# Mutating a nanobody against a glutathione-specific gamma-glutamylcyclotransferase

A proline in a surface loop marks this site on a glutathione-specific gamma-glutamylcyclotransferase from Rhodospirillales. Around it lie aliphatic side chains and a charged helix. The binder is a nanobody. Its structures and every change in its binding are computed, not measured, and reflect how a structure predictor judges the interface.

Target sequence: MSTGAENANASITGELIWPDEGGVAWVFGYGSLMWEPGFPYLERRRALLIGYHRSLCILSIRNRGTVERPGLALGLDRGGACRGFAFRIHPDDVEAARVYLWEREMSHGVYVPKSLPVRFPDATRTRALVFVARLGHPQYVRDDEHERAAELVAQGVGICGTALDYLRNVVGHLDEFGIADCPLHRVLIRAEAIAVRNRGDTA

Starting nanobody: QVQLQESGGGLVEAGGSLRLSCLGSGLISDLVQVGWFRQAPGKEREFVASILLRLGYTNYADSVKGRFTISRDNAKNTVYLQMSSLKPEDTAVYYCAGITPDENEVWGQGTQVTVSS

This is the structural model for those sequences.
């Protein structure tokens, strides 16, 4: 008898249509895509996504943590709004970008691709490809802006480096872009303090 | 490999309580995190609660905070969801699920909870 759910390969099977019929191909970045998109693009514009916010809502047990000492990674959690960048992709590059983004974002089933409206500073709108957190995934963590998020960030060390360096890089780029994210700044400050205390304890 | 089985669902009147159990066939403590999820007919599955097994950190959806408590009993190889002050909108099939160290999802088959008004 089949269970109510399958393993990681039984992700949501709804087919995303991107770009929209007759539309321009846009990708919305809220994290590392903002400074390291990894695909050719014609332009990068500031954009607002309504309905989702940037959050440390993905448990990291490989890239920025381990089973024994997990860390956290970014996702888009439901609610609020998110300032980021929209990238316009030349029609000739769309298929290659889709393949690249699938490999980058979909390999572990923690994100869901969506076509969502984003707003530009001039009040015009477009639809963009956005990867949001899969809220029904057992690696999803809710309400992670508390002291516990800072503890996980301070401890996480994985194959891509530390969760702390990851968050430093995220916050640093957000500051450089002039994008305010007070909850992430709070987590970083607390994680830095925890890390300093931990080094002092081992001395 | 750990397999999960839910129990404890049933019919209860609004304001009542139920305790759901998630029993592992292998050591449940070998999982990284165990969570409870629920799905009402025609709706997407939604997060209810989780426990990070090595650190004991718990997480809750806003809709259940203060009413539901997740816990574990290693001796019984079980994770529990204690549900109090139940409302008709809590009616759903409840699933427990975990993530393995290899990042594989493990899901139970679900238990029905029905809250009558």
């Amino acid at each position: 008898m089949s269970t109510g759910a399958e393993n990681a390969n039984a992700s949501i099977t709804g087919e995303l249509i991107w770009p929209d019929e007759g539309g321009v191909a846009w990708v919305f970045g809220y994290g590392s895509l903002m400074w390291e998109p990894g695909f050719p693009y014609l332009e990068r514009r500031r954009a607002l996504l309504i309905g989702y916010h940037r959050s440390l809502c993905i448990l990291s047990i490989r890239n920025r943590g381990t089973v024994e000492r997990p860390g956290l990674a970014l996702g888009l959690d439901r609610g609020g709004a998110c300032r980021g960048f929209a990238f316009r992709i030349h029609p000739d590059d769309v298929e290659a970008a889709r393949v690249y983004l699938w490999e980058r974002e979909m390999s572990h089933g923690v994100y869901v691709p969506k076509s969502l409206p984003v707003r530009f500073p001039d009040a015009t709108r477009t639809r963009a490809l956005v990867f949001v957190a899969r809220l029904g995934h057992p690696q999803y963590v809710r309400d992670d802006e508390h002291e516990r998020a800072a503890e996980l960030v301070a401890q996480g060390v994985g194959i891509c480096g530390t969760a702390l360096d990851y968050l430093r890089n995220v916050v640093g780029h957000l500051d450089e872009f002039g994008i305010a994210d007070c909850p992430l700044h709070r987590v970083l400050i607390r994680a830095e303090a925890i890390a300093v205390r931990n080094r002092g304890d081992t001395a | 490999q750990v397999q999960l089985q839910e129990s404890g669902g049933g019919l209860v009147e609004a304001g009542g309580s139920l305790r759901l159990s998630c029993l592992g066939s292998g050591l449940i403590s070998d999982l990284v995190q165990v969570g409870w999820f629920r799905q009402a007919p025609g709706k997407e599955r939604e997060f209810v609660a989780s426990i990070l097994l090595r650190l004991g950190y718990t997480n809750y959806a806003d809709s259940v905070k203060g009413r539901f408590t997740i816990s574990r009993d290693n001796a019984k190889n079980t994770v529990y969801l204690q549900m109090s002050s139940l409302k008709p909108e809590d009616t759903a099939v409840y699933y427990c699920a975990g993530i393995t160290p290899d990042e594989n999802e493990v899901w139970g088959q679900g238990t029905q909870v029905t809250v009558s008004s």

Numbering is sequential along each chain, with no antibody scheme. Mutated residues always belong to the nanobody, and the partners they touch belong to the target. Each variant is made from and compared with the template, the best design so far.

## L52I

Problem: Leu52 in CDR2 packs against the target's Leu59 and Pro70. What does moving its branch point do?

Solution: The modelled interaction gets stronger, and L52I enters the template. Ile52 only grazes Leu59, Pro70 and Leu152, so contacts do not explain the gain.

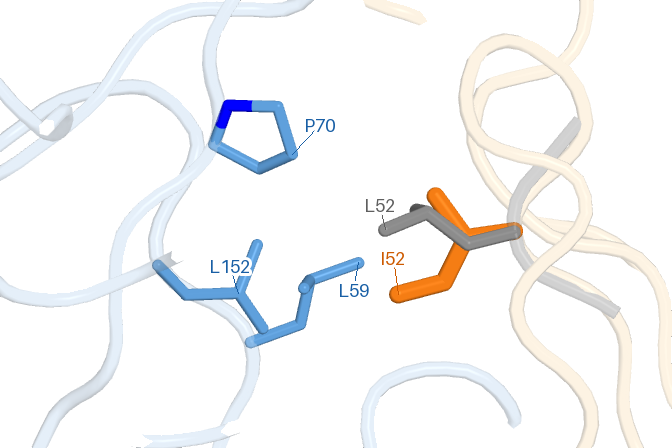
L52I beside the target's Leu59, Pro70 and Leu152, with the old side chain gray, the new one orange and target residues blue. Throughout, dashed lines are the polar contacts of just the one model drawn; the text goes by what most predictions agree on, which may be fewer bonds.

## V32F/Q33N/L53W

Problem: In CDR1, Val32 touches Ile61 and Val67, while Gln33 rests on Leu59 and hydrogen-bonds to the backbone of Pro138 and Tyr140. Leu53 in CDR2 has no steady partner. How do two aromatics and a shorter amide fare?

Solution: They are predicted to impair binding greatly. Phe32 adds Leu59 and Pro70, but Asn33 loses the Tyr140 bond, and the nanobody's Ala97 and Glu103 lose contacts too. No single mutation can be blamed.

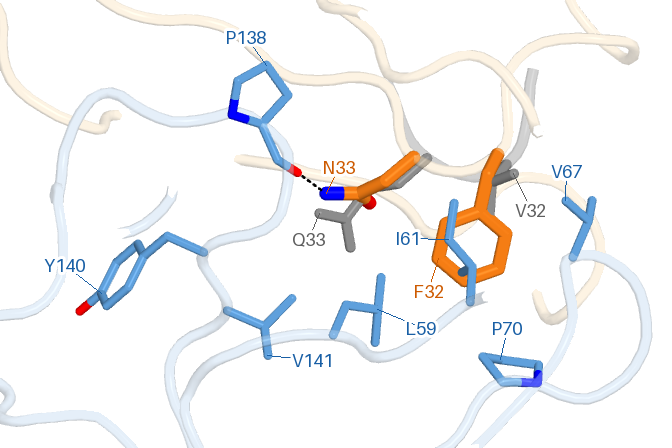
V32F and Q33N with the target's Leu59, Ile61, Val67, Pro70, Pro138 and Tyr140.

## L55S

Problem: Leu55 in CDR2 leans on Pro70. Can a small polar residue replace it?

Solution: The modelled interaction weakens. Ser55 finds no steady partner, and the lost nonpolar contact probably outweighs small gains elsewhere.

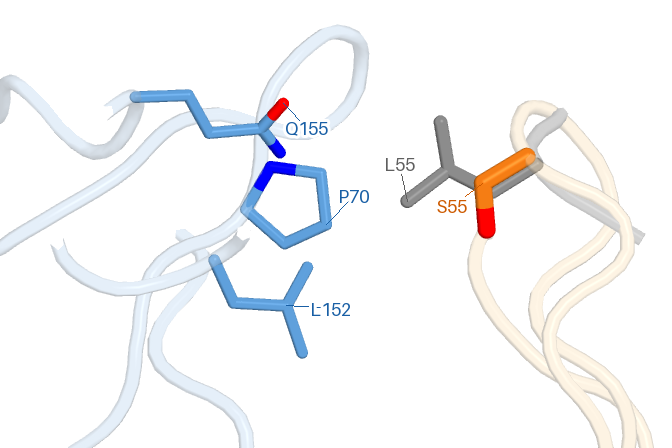
L55S near the target's Pro70, Leu152 and Gln155.

## G98D

Problem: Gly98 in CDR3 just brushes Pro138. What happens with an acid here?

Solution: Predicted binding is far weaker, and no reliable docking emerges. A carboxylate may be costly to bury beside the nonpolar proline ring.

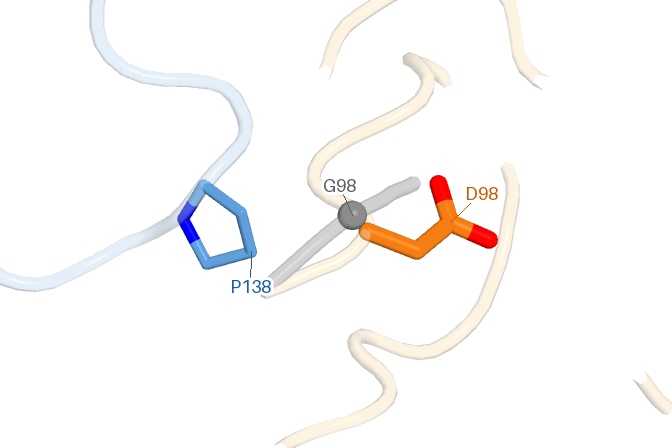
G98D, laid onto the earlier design's pose, beside the target's Pro138.

## P101S

Problem: Pro101 in CDR3 contacts Val67. Does its ring matter?

Solution: Predicted binding is about unchanged, so the template keeps proline. Ser101 still meets Val67, suggesting that another small residue suffices.

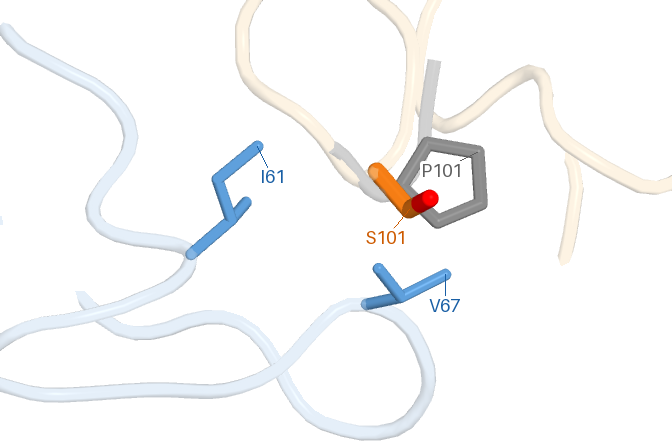
P101S with the target's Ile61 and Val67.

## Q33N/R54S/E103D

Problem: Gln33 bonds to the Pro138 loop, and Arg54 in CDR2 lies against Val67 and Glu68. Glu103 in CDR3 touches Ile61 and hydrogen-bonds to Gln139. What if all three shorten?

Solution: The modelled interaction gets much weaker, with no dependable pose. Losing reach at several points may be responsible, but the effects cannot be separated.

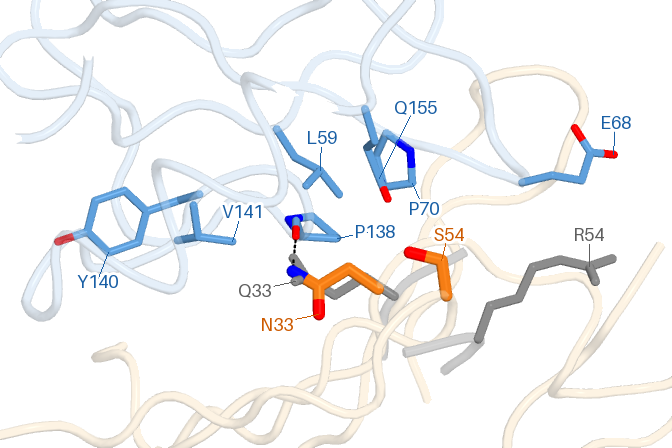
Q33N and R54S near the target's Leu59, Glu68, Pro138 and Tyr140.

## I99L

Problem: Ile99 in CDR3 skims Ile61, His137, Pro138 and Gln139. How does its isomer compare?

Solution: I99L is predicted to improve binding greatly and is carried forward. Leu99 settles against Ile61, Pro138 and Gln139, and the nanobody's Trp107 gains Gly136. Branching farther from the backbone probably fills this space better.

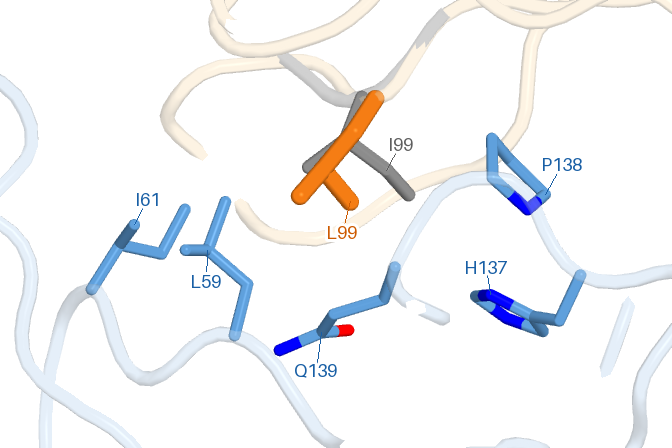
I99L among the target's Ile61, His137, Pro138 and Gln139.

## E105D

Problem: Glu105 in CDR3 forms a salt bridge with Arg134 and touches Pro138. Is a shorter acid equivalent?

Solution: Shortening it is predicted to impair binding. Asp105 keeps Pro138 but loses the salt bridge, apparently for lack of reach.

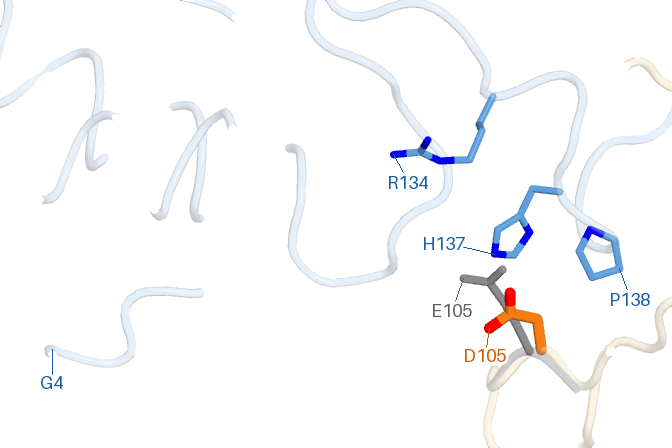
E105D with the target's Arg134, His137 and Pro138.

## G56D

Problem: Gly56 in CDR2 has no steady partner. What does a charge do here?

Solution: The modelled interaction holds about level, and the template stays. Asp56 also has no partner, and a new salt bridge from the nanobody's Arg54 to Glu68 brings no evident gain.

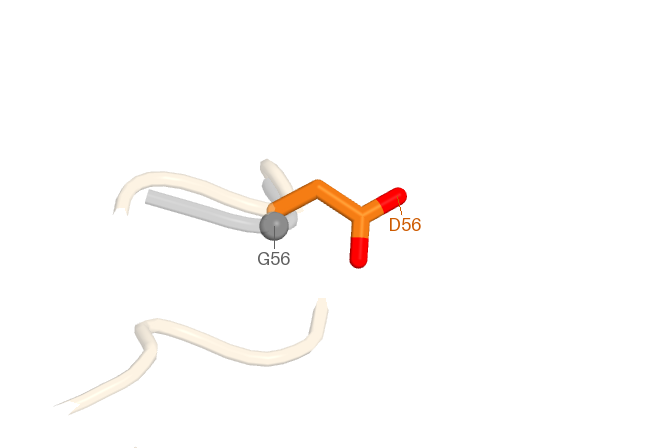
G56D, with no target residue close enough to draw.

## Q33S/N59Y/E103W

Problem: Gln33 bonds to Pro138 and Tyr140, the nanobody's Asn59 in CDR2 rests on Arg142, and Glu103 bonds to Gln139. What follows from a serine and two aromatics?

Solution: Predicted binding falls sharply. Tyr59 adds Val141 and Trp103 adds Arg62, but the bonds to Tyr140 and Gln139 vanish, as does position 33's contact with Leu59. The extra packing seemingly cannot compensate.

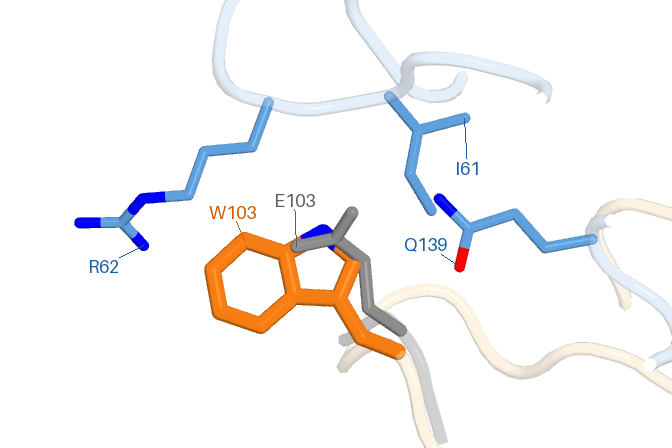
E103W with the target's Ile61, Arg62 and Gln139.

## Q33N/Y57E/P101Y

Problem: Tyr57 in CDR2 lies on Arg148 and Leu152 of the helix and hydrogen-bonds to Glu151. Gln33 holds the Pro138 loop, and Pro101 meets Val67. How does changing all three play out?

Solution: The set is predicted to impair binding severely, and no convincing complex forms. Glu57 might repel Glu151, though this variant cannot isolate that.

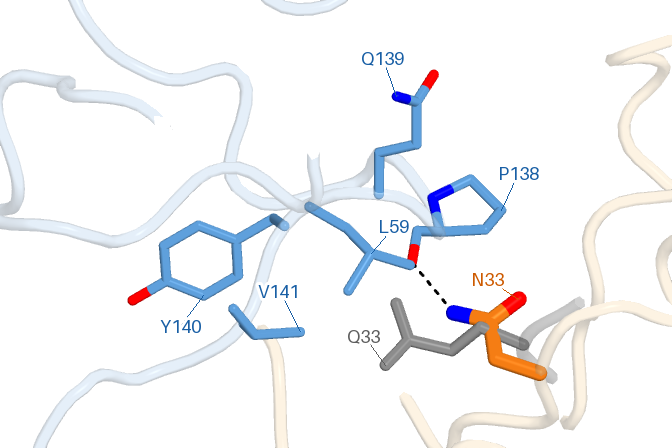
Q33N near the target's Leu59, Pro138 and Tyr140.

## Y57R

Problem: Tyr57 touches both Glu151 and Arg148. Does arginine suit this mixed surface?

Solution: The modelled interaction becomes far weaker. Arg57 makes salt bridges with Asp143 and Glu151, but sits near the like-charged Arg148, and the nanobody's Gln33 loses its Tyr140 bond. Repulsion and a shifted fit plausibly outweigh the bridges.

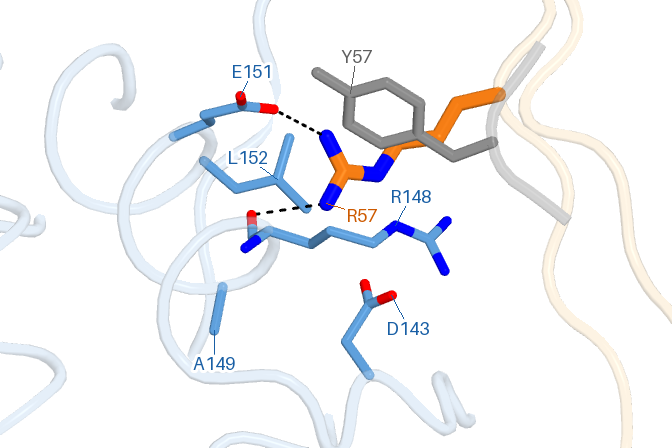
Y57R with the target's Asp143, Arg148, Glu151 and Leu152.

## A97L

Problem: Ala97 in CDR3 sits against Pro138. What does a larger nonpolar group do?

Solution: A large loss of binding is predicted, with no trustworthy pose. There is probably too little room for leucine.

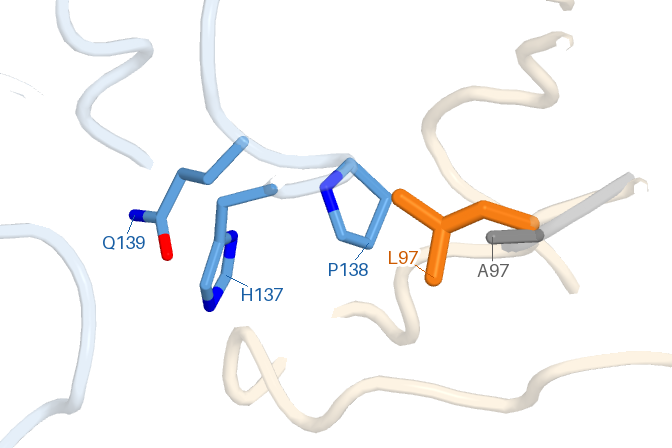
A97L, laid onto the earlier design's pose, beside the target's His137, Pro138 and Gln139.

## L99V/P101G/E103Q

Problem: Leu99 and Glu103 both contact Ile61 and Gln139, while Pro101 touches Val67. How does a smaller, less charged CDR3 behave?

Solution: The modelled interaction weakens greatly. Val99 and Gln103 keep the old partners, while Gly101 hardly reaches Val67. The contacts explain little, though a looser loop may contribute.

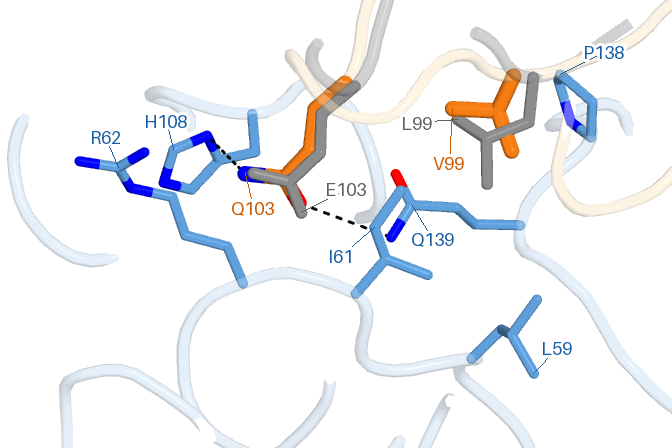
L99V and E103Q with the target's Ile61, His108, Pro138 and Gln139.

## Y57W

Problem: Tyr57 offers the helix both a ring and a hydroxyl. How does tryptophan compare?

Solution: Predicted binding barely moves, and tyrosine stays. Trp57 covers Arg148, Glu151 and Leu152 without the hydrogen bond, suggesting that the aromatic face matters more.

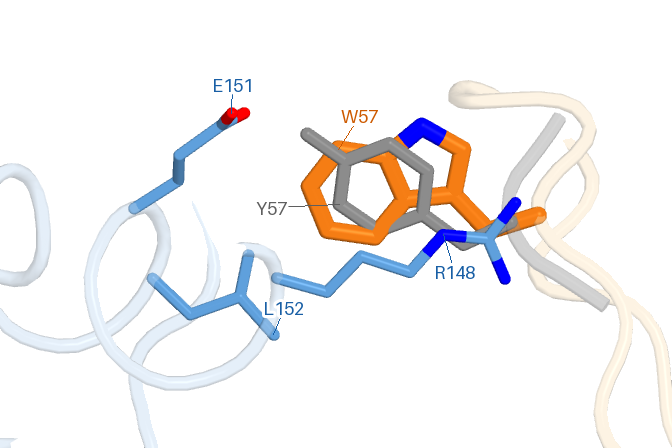
Y57W against the target's Arg148, Glu151 and Leu152.

## Q33N/L53M/R54K

Problem: Gln33 contacts Leu59, Pro138 and Tyr140, Leu53 has no steady partner, and Arg54 rests on Glu68. What do three conservative mutations do?

Solution: Together they are predicted to improve binding, and all join the template. Asn33 keeps only the Pro138 bond, Met53 has no partner, and Lys54 forms a salt bridge with Glu68. That bridge may help, but credit belongs to the set. Q33N alone evidently does not doom a variant.

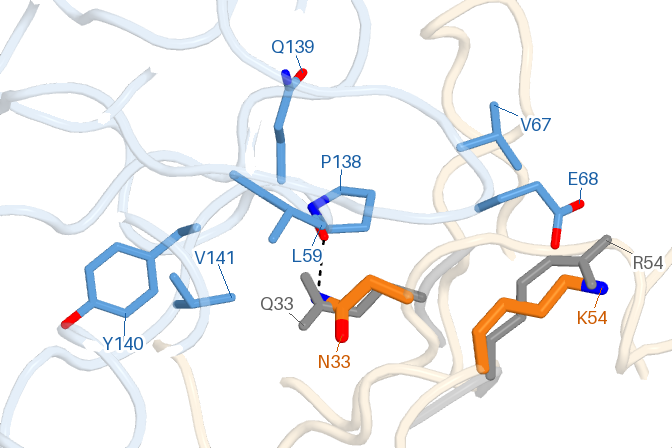
Q33N and R54K with the target's Glu68, Pro138 and Tyr140.

## Y57K

Problem: Tyr57 still spans Arg148, Glu151 and Leu152. What does lysine offer?

Solution: The modelled interaction gets weaker. Lys57 pairs with Glu151 but gives up the packing on Arg148 and Leu152. As with arginine, a salt bridge seems a poor substitute for a ring.

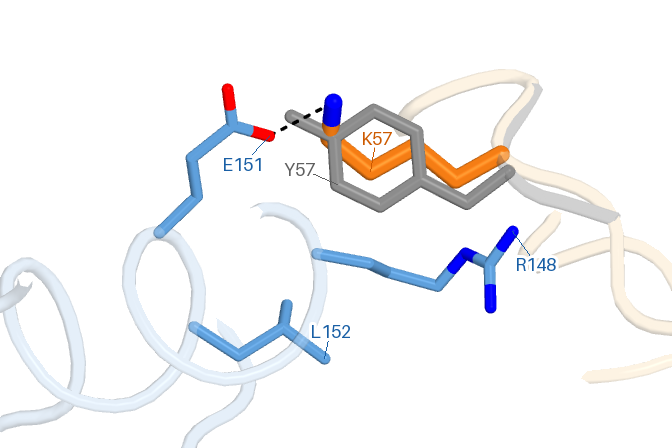
Y57K with the target's Arg148, Glu151 and Leu152.

## N33S/N59D/G98F

Problem: Asn33 bonds to the Pro138 backbone, Asn59 bonds to and rests on Arg142, and Gly98 grazes Pro138. What do serine, an acid and a ring do here?

Solution: They are predicted to impair binding heavily. Both backbone bonds survive, but Asp59 lies near the like-charged Asp144, Phe98 gains no packing, and the nanobody's Leu99 loses Ile61. Repulsion and a displaced CDR3 may both contribute.

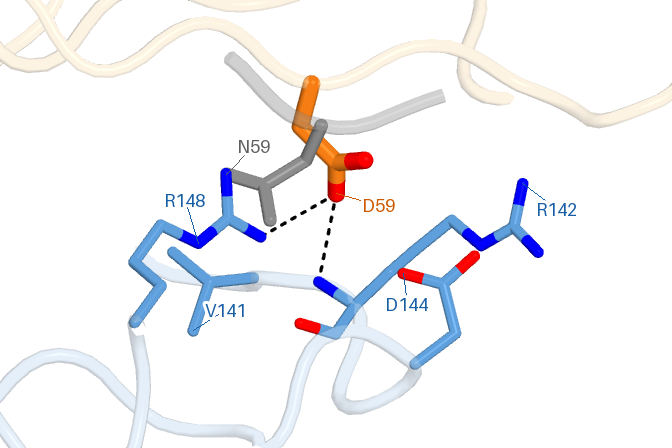
N59D with the target's Arg142, Asp144 and Arg148.

## The resulting design

The best design carries Q33N/L52I/L53M/R54K/I99L. It is predicted to bind far better than the start, with a confidently modelled interface.

Final nanobody: QVQLQESGGGLVEAGGSLRLSCLGSGLISDLVNVGWFRQAPGKEREFVASIIMKLGYTNYADSVKGRFTISRDNAKNTVYLQMSSLKPEDTAVYYCAGLTPDENEVWGQGTQVTVSS

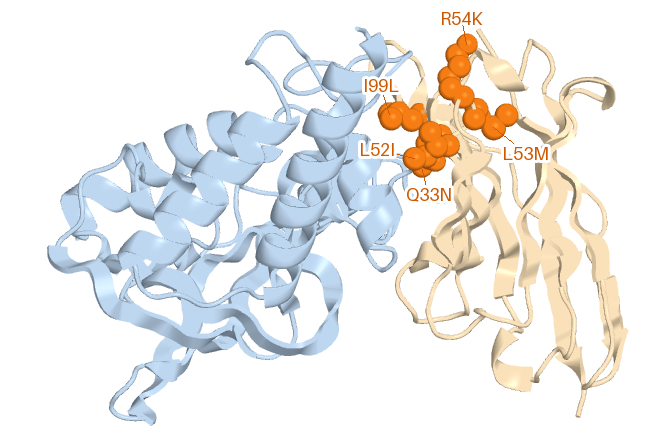
The final complex, target pale blue and nanobody pale orange, with side chains changed from the start as orange spheres.

## What this target wants

The predictions favor a close fit around the target's Pro138. On the nanobody, that means small residues at 97 and 98, leucine at 99, and framework Phe37 against the same loop, with Asn33 bonding to its backbone.

Farther out, they favor an aromatic at nanobody position 57 against the helix, leucine over serine at 55, and isoleucine at 52. Glu105 has the length to reach the target's Arg134. The best model also pairs the nanobody's Lys54 with Glu68, Glu103 with Gln139, and Asn59 and Asp62 with Arg142, although no variant tests these singly.

Aspartate at 56 and serine at 101 appear tolerated. The predictions argue against bulk at 97, an acid at 98, a shorter acid at 105 and a positive charge at 57, even when that charge brings new salt bridges.